Substitutions in an antibody Fv modelled against a uracil-DNA glycosylase

The target is uracil-DNA glycosylase from a Chlorobiota bacterium, possibly just one domain of it: MTGDNLNYCPKHKTCPLFQGEMLASKKAQEIYMRIYCTAGEKGRNRCKRFMLVKAGYSSPDDLMPNDERTLEQIIKEL

The starting binder is an antibody Fv with heavy and light variable domains: VH: EVQLVESGGGLVQPGGSLRLSCAASGFTLSEHFIHWVRQAPGKGLEWVAYILSLIRMTSYADSVKGRFTISADTSKNTAYLQMNSLRAEDTAVYYCARLDFGEPDDDNPPTPEGFGYWGQGTLVTVSS VL: DIQMTQSPSSLSASVGDRVTITCRASQSIESDLAWYQQKPGKAPKLLIYSASTLQSGVPSRFSGSRSGTDFTLTISSLQPEDFATYYCQQTYGLPATFGQGTKVEIK

Structure prediction before any mutation:
Amino acid sequence: MTGDNLNYCPKHKTCPLFQGEMLASKKAQEIYMRIYCTAGEKGRNRCKRFMLVKAGYSSPDDLMPNDERTLEQIIKEL
Amino acid sequence: EVQLVESGGGLVQPGGSLRLSCAASGFTLSEHFIHWVRQAPGKGLEWVAYILSLIRMTSYADSVKGRFTISADTSKNTAYLQMNSLRAEDTAVYYCARLDFGEPDDDNPPTPEGFGYWGQGTLVTVSS
Amino acid sequence: DIQMTQSPSSLSASVGDRVTITCRASQSIESDLAWYQQKPGKAPKLLIYSASTLQSGVPSRFSGSRSGTDFTLTISSLQPEDFATYYCQQTYGLPATFGQGTKVEIK
């Protein structure tokens, strides 16, 4: 098992999306994992959840990686 | 067998509207990136928009933002490109295509595998 | 956006020649590059993805390679059916962008 894979988001152990806790659809979960959570630096740098955590905030449990708002808008609305 | 079939092209005046369809068979459209790529006569390929409808993810080229809207109807397994405020420079053959990703392994993340499946294209002519 | 600069824009070659087409990316795209062949009136056909992986059903005379941000498509022995226009496409970022194309003409 390669749970500490360098392509995994550094926050994977605590991220509810990575842990499968945010979505009922297994296919949607797989898609988010493929595009964001296990896609290395390029994946996590486009993930709104990771961007928010890097900026020093907790990510809400309903914030999706592909949220259409800018990071500044998300922060303002926390 | 995976297939994509475009339809809805035709002749339209500048400022007019047209809706293109991309009917998919052999796979569940909503689970894949579906792209529109256009090619003006005698010119190269230009990306237009994509949708991954299962997670409501869309994007548009700057040249079409605000004028084109991509959507999908899962019950019909079909993607759509609604084109409004059409201009002469929108004249092109419009293709839909599916982007796939590879499986991850211990050393590599999932990587895009290019557009392996394309429709036949549908011609849009915008002429005054 | 990531710019793809493709060269040459056209070339003429004889059957049996070795043909080389290049693309340069404006930034690192790792190996996330695809090559397409397009014949007149037809949709593009994927030849190579991930810079060097041959798509199923594509003849082995086609190959791809990478050196940094420079990518090369090679046809080891040109055949009459290889008359076409070739495009590179970066698949690293969104939107995925294409090179401007290389028209290969058979003498």
């Amino acid at each position: 098992m390669t749970g500490d894979n360098l392509n995994y988001c550094p926050k994977h152990k605590t991220c509810p999306l990575f842990q499968g806790e945010m979505l009922a659809s297994k296919k949607a979960q797989e898609i988010y994992m493929r595009i964001y959570c296990t896609a290395g630096e390029k994946g996590r740098n486009r993930c709104k959840r990771f961007m928010l955590v890097k900026a020093g905030y907790s990510s809400p449990d309903d914030l999706m990686p592909n949220d259409e708002r800018t990071l500044e808008q998300i922060i303002k609305e926390l | 067998e995976v297939q994509l079939v475009e339809s809805g092209g035709g002749l339209v005046q500048p400022g007019g509207s047209l809706r293109l369809s991309c009917a998919a068979s052999g796979f569940t459209l909503s689970e894949h990136f579906i792209h529109w790529v256009r090619q003006a006569p005698g010119k190269g390929l230009e990306w237009v928009a994509y949708i991954l409808s299962l997670i409501r993810m869309t994007s548009y080229a700057d040249s079409v933002k605000g004028r084109f809207t991509i959507s999908a109807d899962t019950s019909k397994n079909t993607a759509y490109l609604q084109m409004n405020s059409l201009r002469a420079e929108d004249t092109a053959v419009y293709y839909c295509a599916r982007l796939d990703f590879g499986e991850p392994d211990d050393d590599n993340p999932p990587t895009p595998e290019g557009f392996g499946y394309w429709g036949q294209g549908t011609l849009v002519t915008v002429s005054s | 956006d990531i710019q793809m600069t493709q060269s040459p824009s056209s070339l003429s070659a004889s059957v049996g020649d070795r043909v080389t087409i290049t693309c340069r990316a404006s930034q690192s795209i790792e190996s996330d590059l695809a090559w397409y062949q397009q014949k007149p009136g037809k949709a593009p056909k994927l030849l190579i993805y991930s810079a060097s992986t041959l798509q199923s059903g594509v003849p082995s005379r086609f190959s791809g390679s990478r050196s940094g941000t420079d990518f090369t498509l090679t046809i080891s022995s040109l055949q009459p059916e290889d008359f076409a226009t070739y495009y590179c496409q970066q698949t690293y970022g969104l939107p995925a962008t294409f090179g401007q194309g290389t028209k290969v003409e058979i003498k």

The site is mostly helical. It includes a largely nonpolar patch (target A28, I31, Y32, I35), several basic residues (K27, R34, K42, R46), T38 and A39, and loop residues such as N7 and N66. Initially, CDR-H1 and CDR-H2 cover the patch and K27, CDR-H3 reaches R34, A39 and N7, and the light chain meets K42.

All structures and binding effects here are computed predictions, and none is measured. Numbering is sequential along each chain, with binder residues marked heavy or light. Each variant is made from and compared with the template, the best design so far.

1. What does heavy P109N do in CDR-H3? It is predicted to be neutral. The proline packs against target N7 and A39, whereas the asparagine hydrogen-bonds to N7 through its backbone, and light E30 loses its salt bridge to target K42. The gain and losses may roughly cancel. The starting design remains the template.

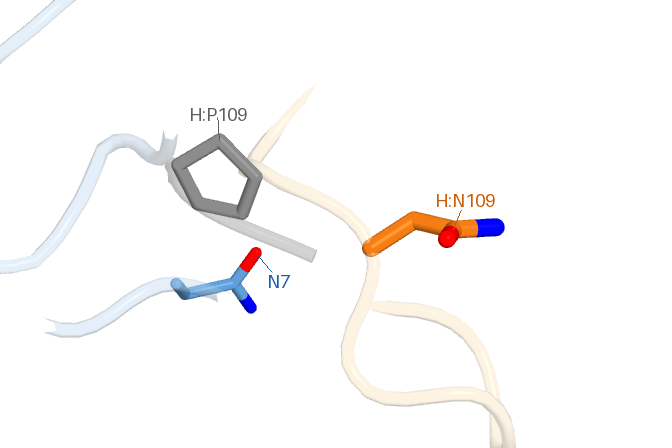
Heavy P109N beside target N7, with the old binder laid onto the new pose, the old side chain gray, the new one orange and the target blue. The close-ups each come from a single predicted structure, whose polar contacts are dashed; a bond that most other predictions lack is treated as absent in the text.

2. How does heavy I55M + heavy D106N fare? Predicted binding is much weaker, and the pair is dropped. In the template, heavy I55 in CDR-H2 nestles against target A28, I31 and Y32, with a backbone hydrogen bond to N66, while heavy D106 in CDR-H3 only grazes target N5. The variant cannot be placed reliably. Losing the well-packed isoleucine is the likelier cause, but the substitutions are not tested separately.

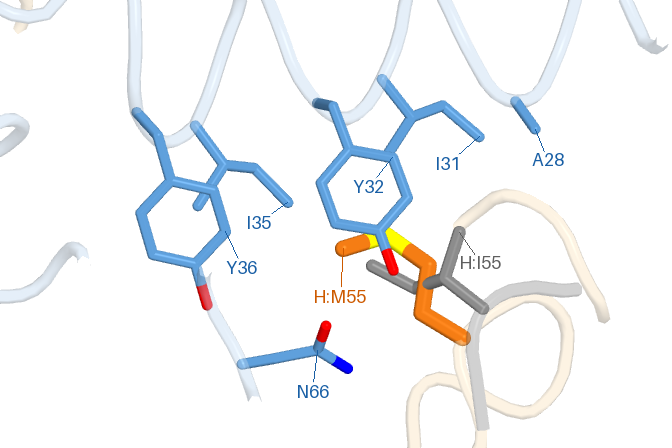
Heavy I55M with target A28, I31, Y32, I35, Y36 and N66.

3. What follows from heavy L52F in CDR-H2? The substitution is predicted to impair binding and is not kept. Leucine rests on target I31, but with phenylalanine no dependable binding arrangement emerges. Both are hydrophobic, so the rigid ring may simply be too bulky for this spot.

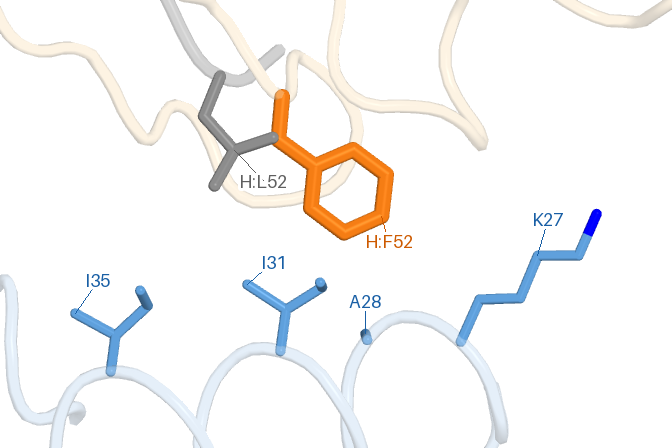
Heavy L52F with target K27, A28, I31 and I35.

4. And heavy L52V, at the same position? Valine is predicted to be harmless. It still packs against target I31, which suggests that a smaller aliphatic side chain suffices. Elsewhere, light L94 gains contact with target R46 and light E30 loses its salt bridge to K42. The template keeps leucine.

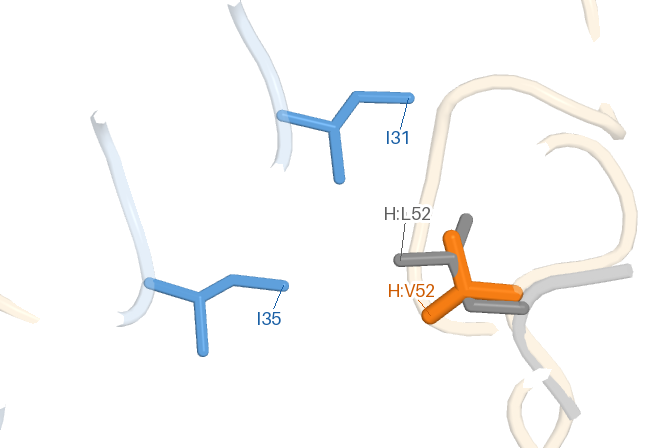
Heavy L52V with target I31 and I35.

5. What is the effect of heavy P110S in CDR-H3? It is predicted to be beneficial, and this variant becomes the template. Proline only packs against target R34. Serine keeps that contact and hydrogen-bonds to the backbone of R34 and to both the backbone and side chain of T38. Its small hydroxyl-bearing side chain and free backbone NH, which proline lacks, probably let the loop fasten closely to the helix. Heavy F101 also gains packing on target I35, heavy P104 meets T38, and the backbone of heavy D105 bonds to N7.

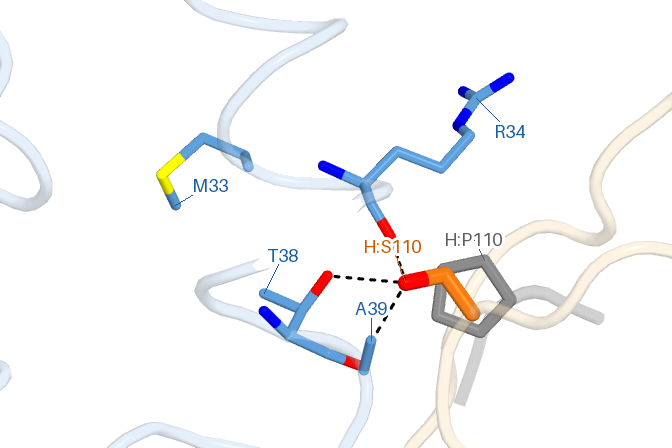
Heavy P110S with target M33, R34, T38 and A39.

6. How does light Y92R in CDR-L3 compare? Predicted binding is weaker, so tyrosine stays. Both residues lie against target K42, but arginine brings a positive charge close to the lysine's own. Repulsion is a plausible cause, and the hydrogen bond from heavy T111 to K42 also disappears.

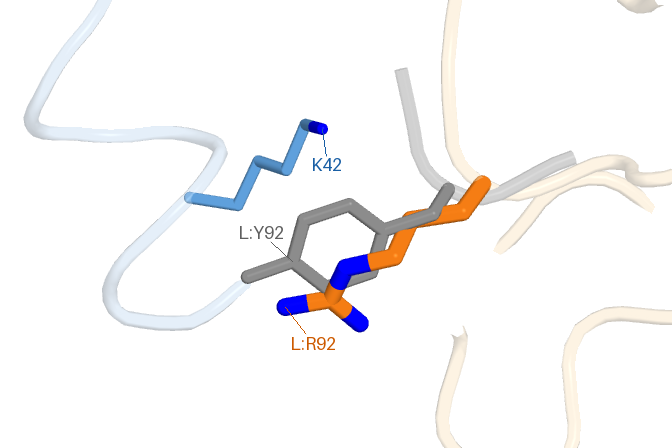
Light Y92R beside target K42.

7. What happens with heavy S110M + light Y92Q? The pair is predicted to be strongly deleterious and is discarded. Methionine packs against target R34 and I35 but makes none of serine's hydrogen bonds, while glutamine still lies against K42 as tyrosine does. CDR-H3 also loses the heavy F101 contact with target I35, the heavy P104 contact with T38 and a salt bridge from heavy E103 to R34. This points toward the loss of serine, although the light-chain substitution may contribute.

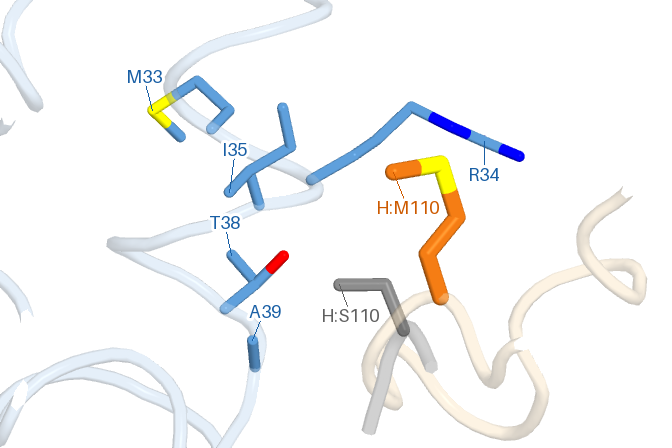
Heavy S110M with target M33, R34, I35, T38 and A39.

8. Where does heavy G102A in CDR-H3 lead? Predicted binding is about the same, and the template stands. Glycine only brushes target R34, and alanine has no persistent contact. The added methyl group seems tolerated at this marginal position, even though heavy T111 loses its hydrogen bond to target K42.

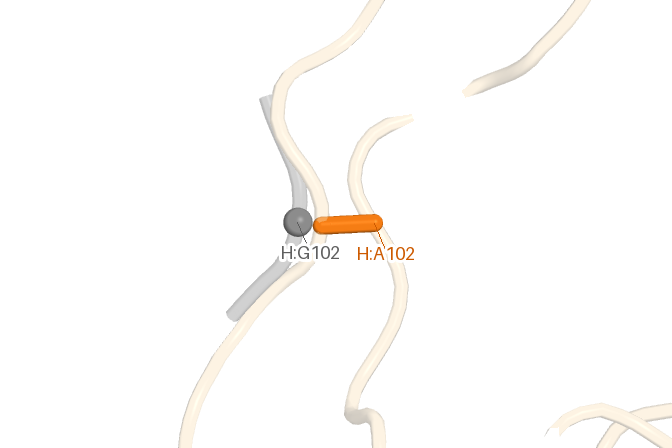
Heavy G102A, with no target residue close enough to be drawn.

9. What does heavy F101E do in CDR-H3? It is predicted to be harmful and is not adopted. Phenylalanine packs against target R34 and I35. Glutamate stays against R34 and forms a salt bridge with it, but gives up I35, and the binder shifts. Heavy E31 gains bonds to target K27 and R34, while heavy E103, P104 and D105 lose their holds on R34, T38 and N7, respectively. The new charge pairs apparently cannot replace the ring's nonpolar packing and the loop arrangement that goes with it.

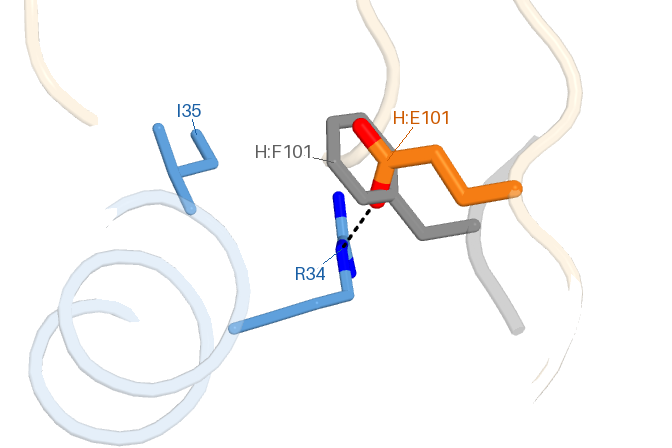
Heavy F101E with target R34 and I35.

10. How does light D32W in CDR-L1 fare? The predicted effect is neutral, so aspartate is retained. Its salt bridge to target K42 gives way to tryptophan packing against that lysine. Light E30 and heavy T111 also lose their bonds to K42, and heavy L54 slips off target I31. A broad ring against the lysine's hydrocarbon stem may compensate for the missing polar contacts.

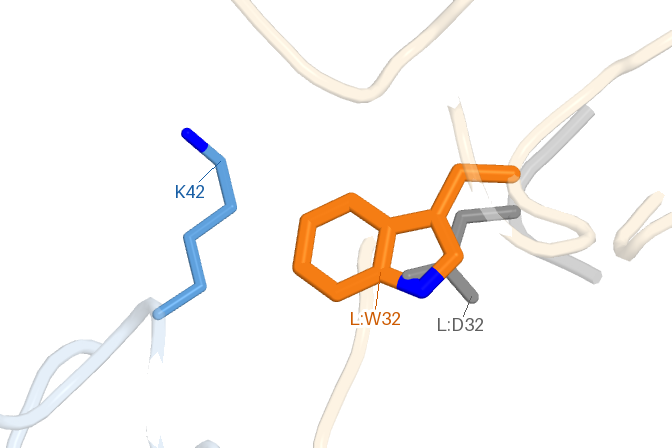
Light D32W beside target K42.

11. What comes of heavy L54Q in CDR-H2? It is predicted to impair binding severely and is set aside. Leucine covers target K27, A28 and I31, whereas the glutamine variant has no trustworthy modelled placement. A polar amide is probably a poor match for a surface made of alanine, isoleucine and the nonpolar part of a lysine.

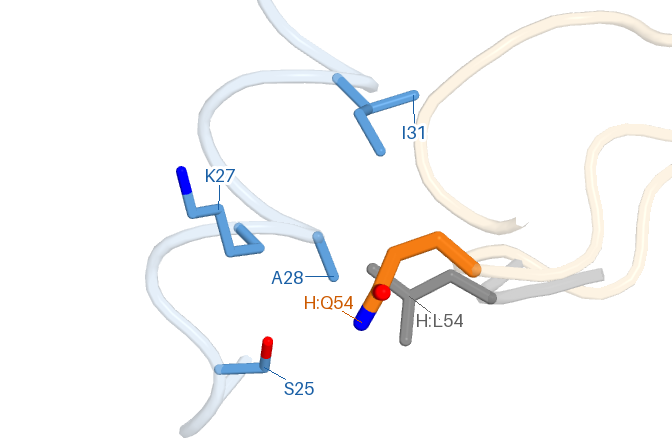
Heavy L54Q with target S25, K27, A28 and I31.

12. What about its neighbor, heavy I55F? Predicted binding is far weaker, and isoleucine stays. The original residue fits against target A28, I31 and Y32, but with phenylalanine the complex cannot be modelled with confidence. Together with the methionine-containing variant, this suggests that the position needs a particular compact shape as well as hydrophobicity.

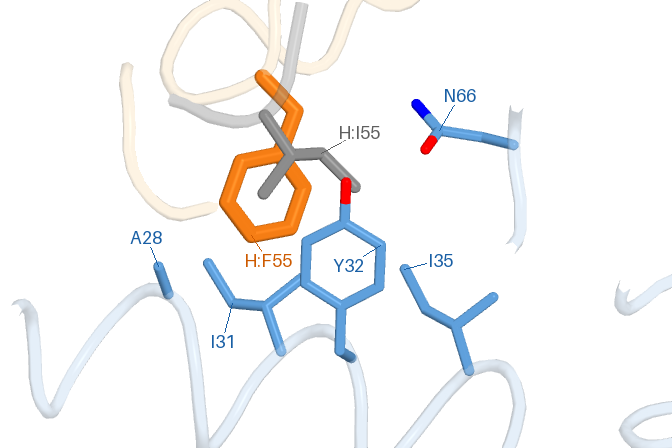
Heavy I55F with target A28, I31, Y32, I35 and N66.

13. How does heavy L52T + heavy T111N compare? The combination is predicted to be very harmful and is not carried forward. Threonine in CDR-H2 scarcely reaches target I31, where leucine packs. In CDR-H3, asparagine trades threonine's hydrogen bond to target K42 for packing and hydrogen bonds at R34. The binder shifts, gaining contacts at I31 and K42, but heavy F101, E103 and P104 lose their contacts with target I35, R34 and T38, respectively. Either added polarity at the patch or a redirected CDR-H3 could be responsible.

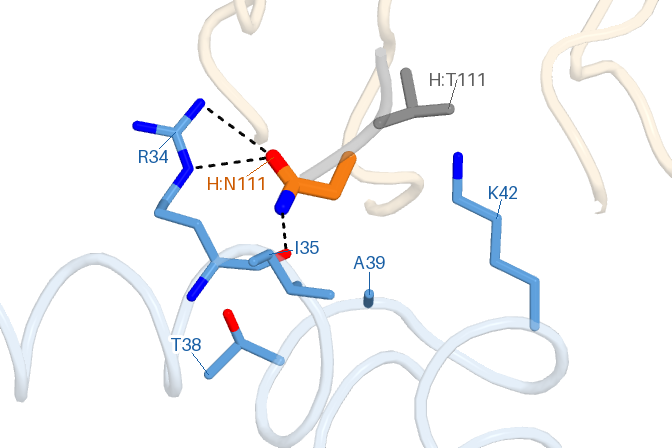
Heavy T111N with target R34, I35, T38, A39 and K42.

14. What is the effect of heavy L54I + heavy D107Q? Together they are predicted to be harmless, and the template is unchanged. Isoleucine covers target K27, A28 and I31 as leucine does, although heavy I55 loses contact with I31. In CDR-H3, glutamine only skims target N7, like the aspartate it replaces. Preserving aliphatic character at heavy position 54 probably matters more than the exact branching.

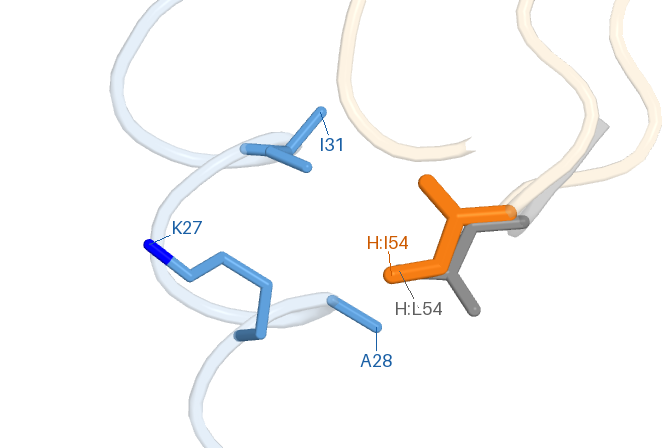
Heavy L54I with target K27, A28 and I31.

15. What follows from heavy T111Q + heavy P112L in CDR-H3? The pair is predicted to improve binding, and both enter the template. Glutamine makes only glancing contact with target K42, where threonine hydrogen-bonds, and neither proline nor leucine touches the target consistently. The backbone of heavy G102 gains a bond to target R34, but heavy L54, E103 and P104 lose contacts with I31, R34 and T38, respectively. These contacts do not explain the gain. A change in loop shape is possible, and neither substitution can be credited alone.

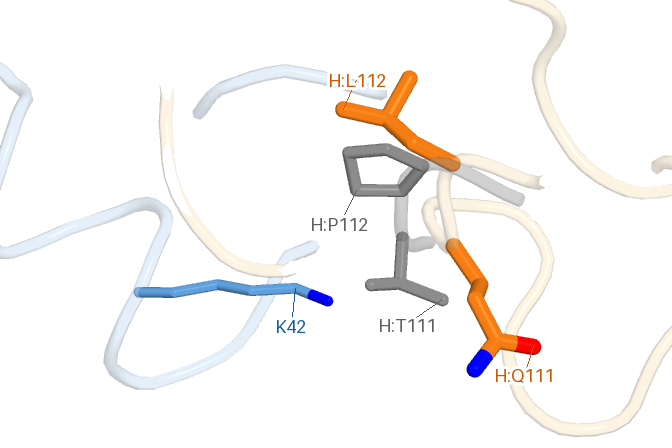
Heavy T111Q + heavy P112L near target K42.

16. How does heavy F33V + light Y92E fare? Predicted binding is much weaker, so neither is kept. In CDR-H1, phenylalanine packs against target I35, and the shorter valine loses that contact. Glutamate stays against target K42 and adds a salt bridge, but tyrosine's backbone hydrogen bond to target R46 is gone, as is the packing of light L94 there. A new salt bridge from heavy E31 to target K27 does not rescue the variant. Uncovering I35 may be costly, though either substitution could contribute.

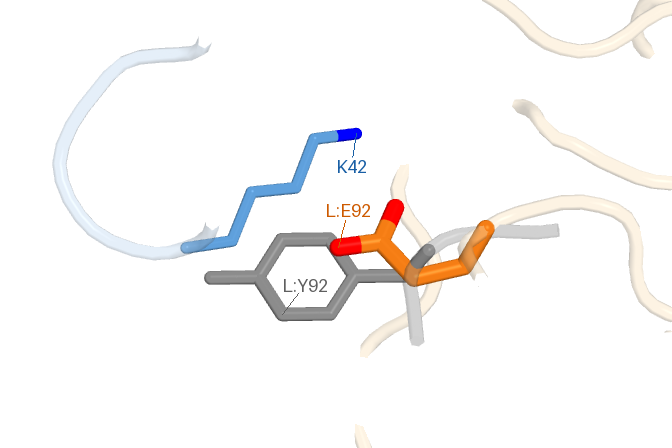
Light Y92E beside target K42.

17. What does heavy N108K do in CDR-H3? It is predicted to be helpful, and the variant becomes the template. Asparagine has no lasting target contact, whereas lysine hydrogen-bonds to target N7 through its backbone. The backbone of heavy D106 also bonds to N7, heavy P104 packs against target R34, and heavy M57 meets target N66. Because lysine forms no salt bridge, the benefit may come from how the loop settles.

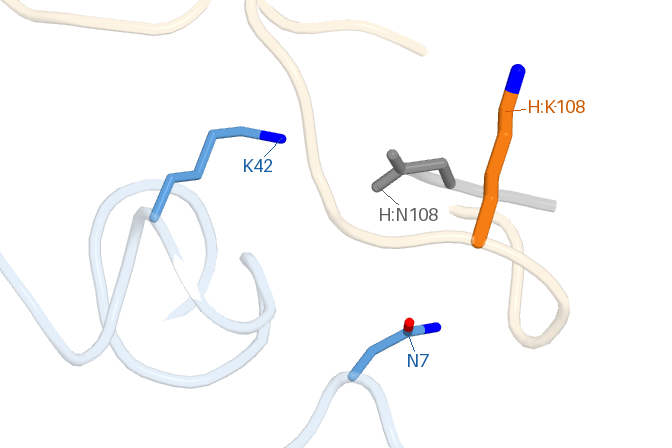
Heavy N108K with target N7 and K42.

18. What happens with heavy K108N + heavy S110W? The pair is predicted to be strongly deleterious, and the template stands. Restoring asparagine removes that position's backbone bond to target N7. Tryptophan packs against target R34, I35 and A39 but loses serine's hydrogen bonds to T38 and K42. Heavy P109 also leaves A39, and light Y92 loses its bond to target R46. The reversal undoes a predicted gain, and the bulky ring probably adds to the damage, consistent with the variant carrying methionine there.

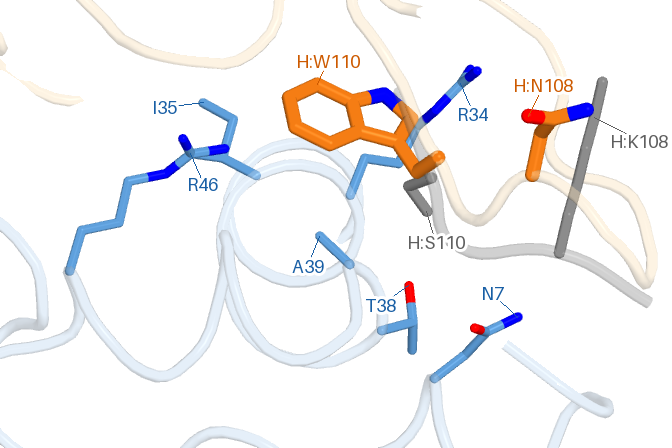
Heavy S110W + heavy K108N with target N7, R34, I35, T38, A39 and R46.

The best design overall is variant 17, carrying heavy N108K + P110S + T111Q + P112L: VH: EVQLVESGGGLVQPGGSLRLSCAASGFTLSEHFIHWVRQAPGKGLEWVAYILSLIRMTSYADSVKGRFTISADTSKNTAYLQMNSLRAEDTAVYYCARLDFGEPDDDKPSQLEGFGYWGQGTLVTVSS VL: DIQMTQSPSSLSASVGDRVTITCRASQSIESDLAWYQQKPGKAPKLLIYSASTLQSGVPSRFSGSRSGTDFTLTISSLQPEDFATYYCQQTYGLPATFGQGTKVEIK

Its predicted binding is much stronger than that of the starting design, and its modelled interface is moderately confident.

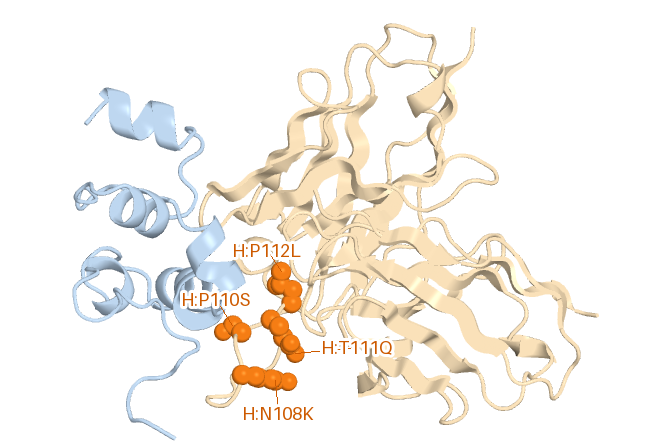
The whole final complex, with the target pale blue, the binder pale orange and side chains that differ from the start as orange spheres.

On the nonpolar patch around target A28, I31, Y32 and I35, the predictions favor closely fitting hydrophobic residues: leucine or valine at heavy 52, leucine or isoleucine at heavy 54, and isoleucine at heavy 55. They favor keeping heavy F101 against target R34 and I35 and, on less direct evidence, heavy F33 against I35.

Near target T38, they favor a small hydrogen-bonding residue, serine at heavy 110, within a CDR-H3 whose backbone reaches target N7 and R34. Heavy K108 and the heavy Q111 + L112 pair accompany that arrangement. Target K42 is met by acidic light E30 and D32 and aromatic light Y92, though its salt bridges appear replaceable.

The predictions argue against aromatic bulk at heavy 52 or 55, polar side chains on the nonpolar patch, large residues at heavy 110, a positive charge at light 92 beside target K42, and giving up packing on target I35 to gain a salt bridge.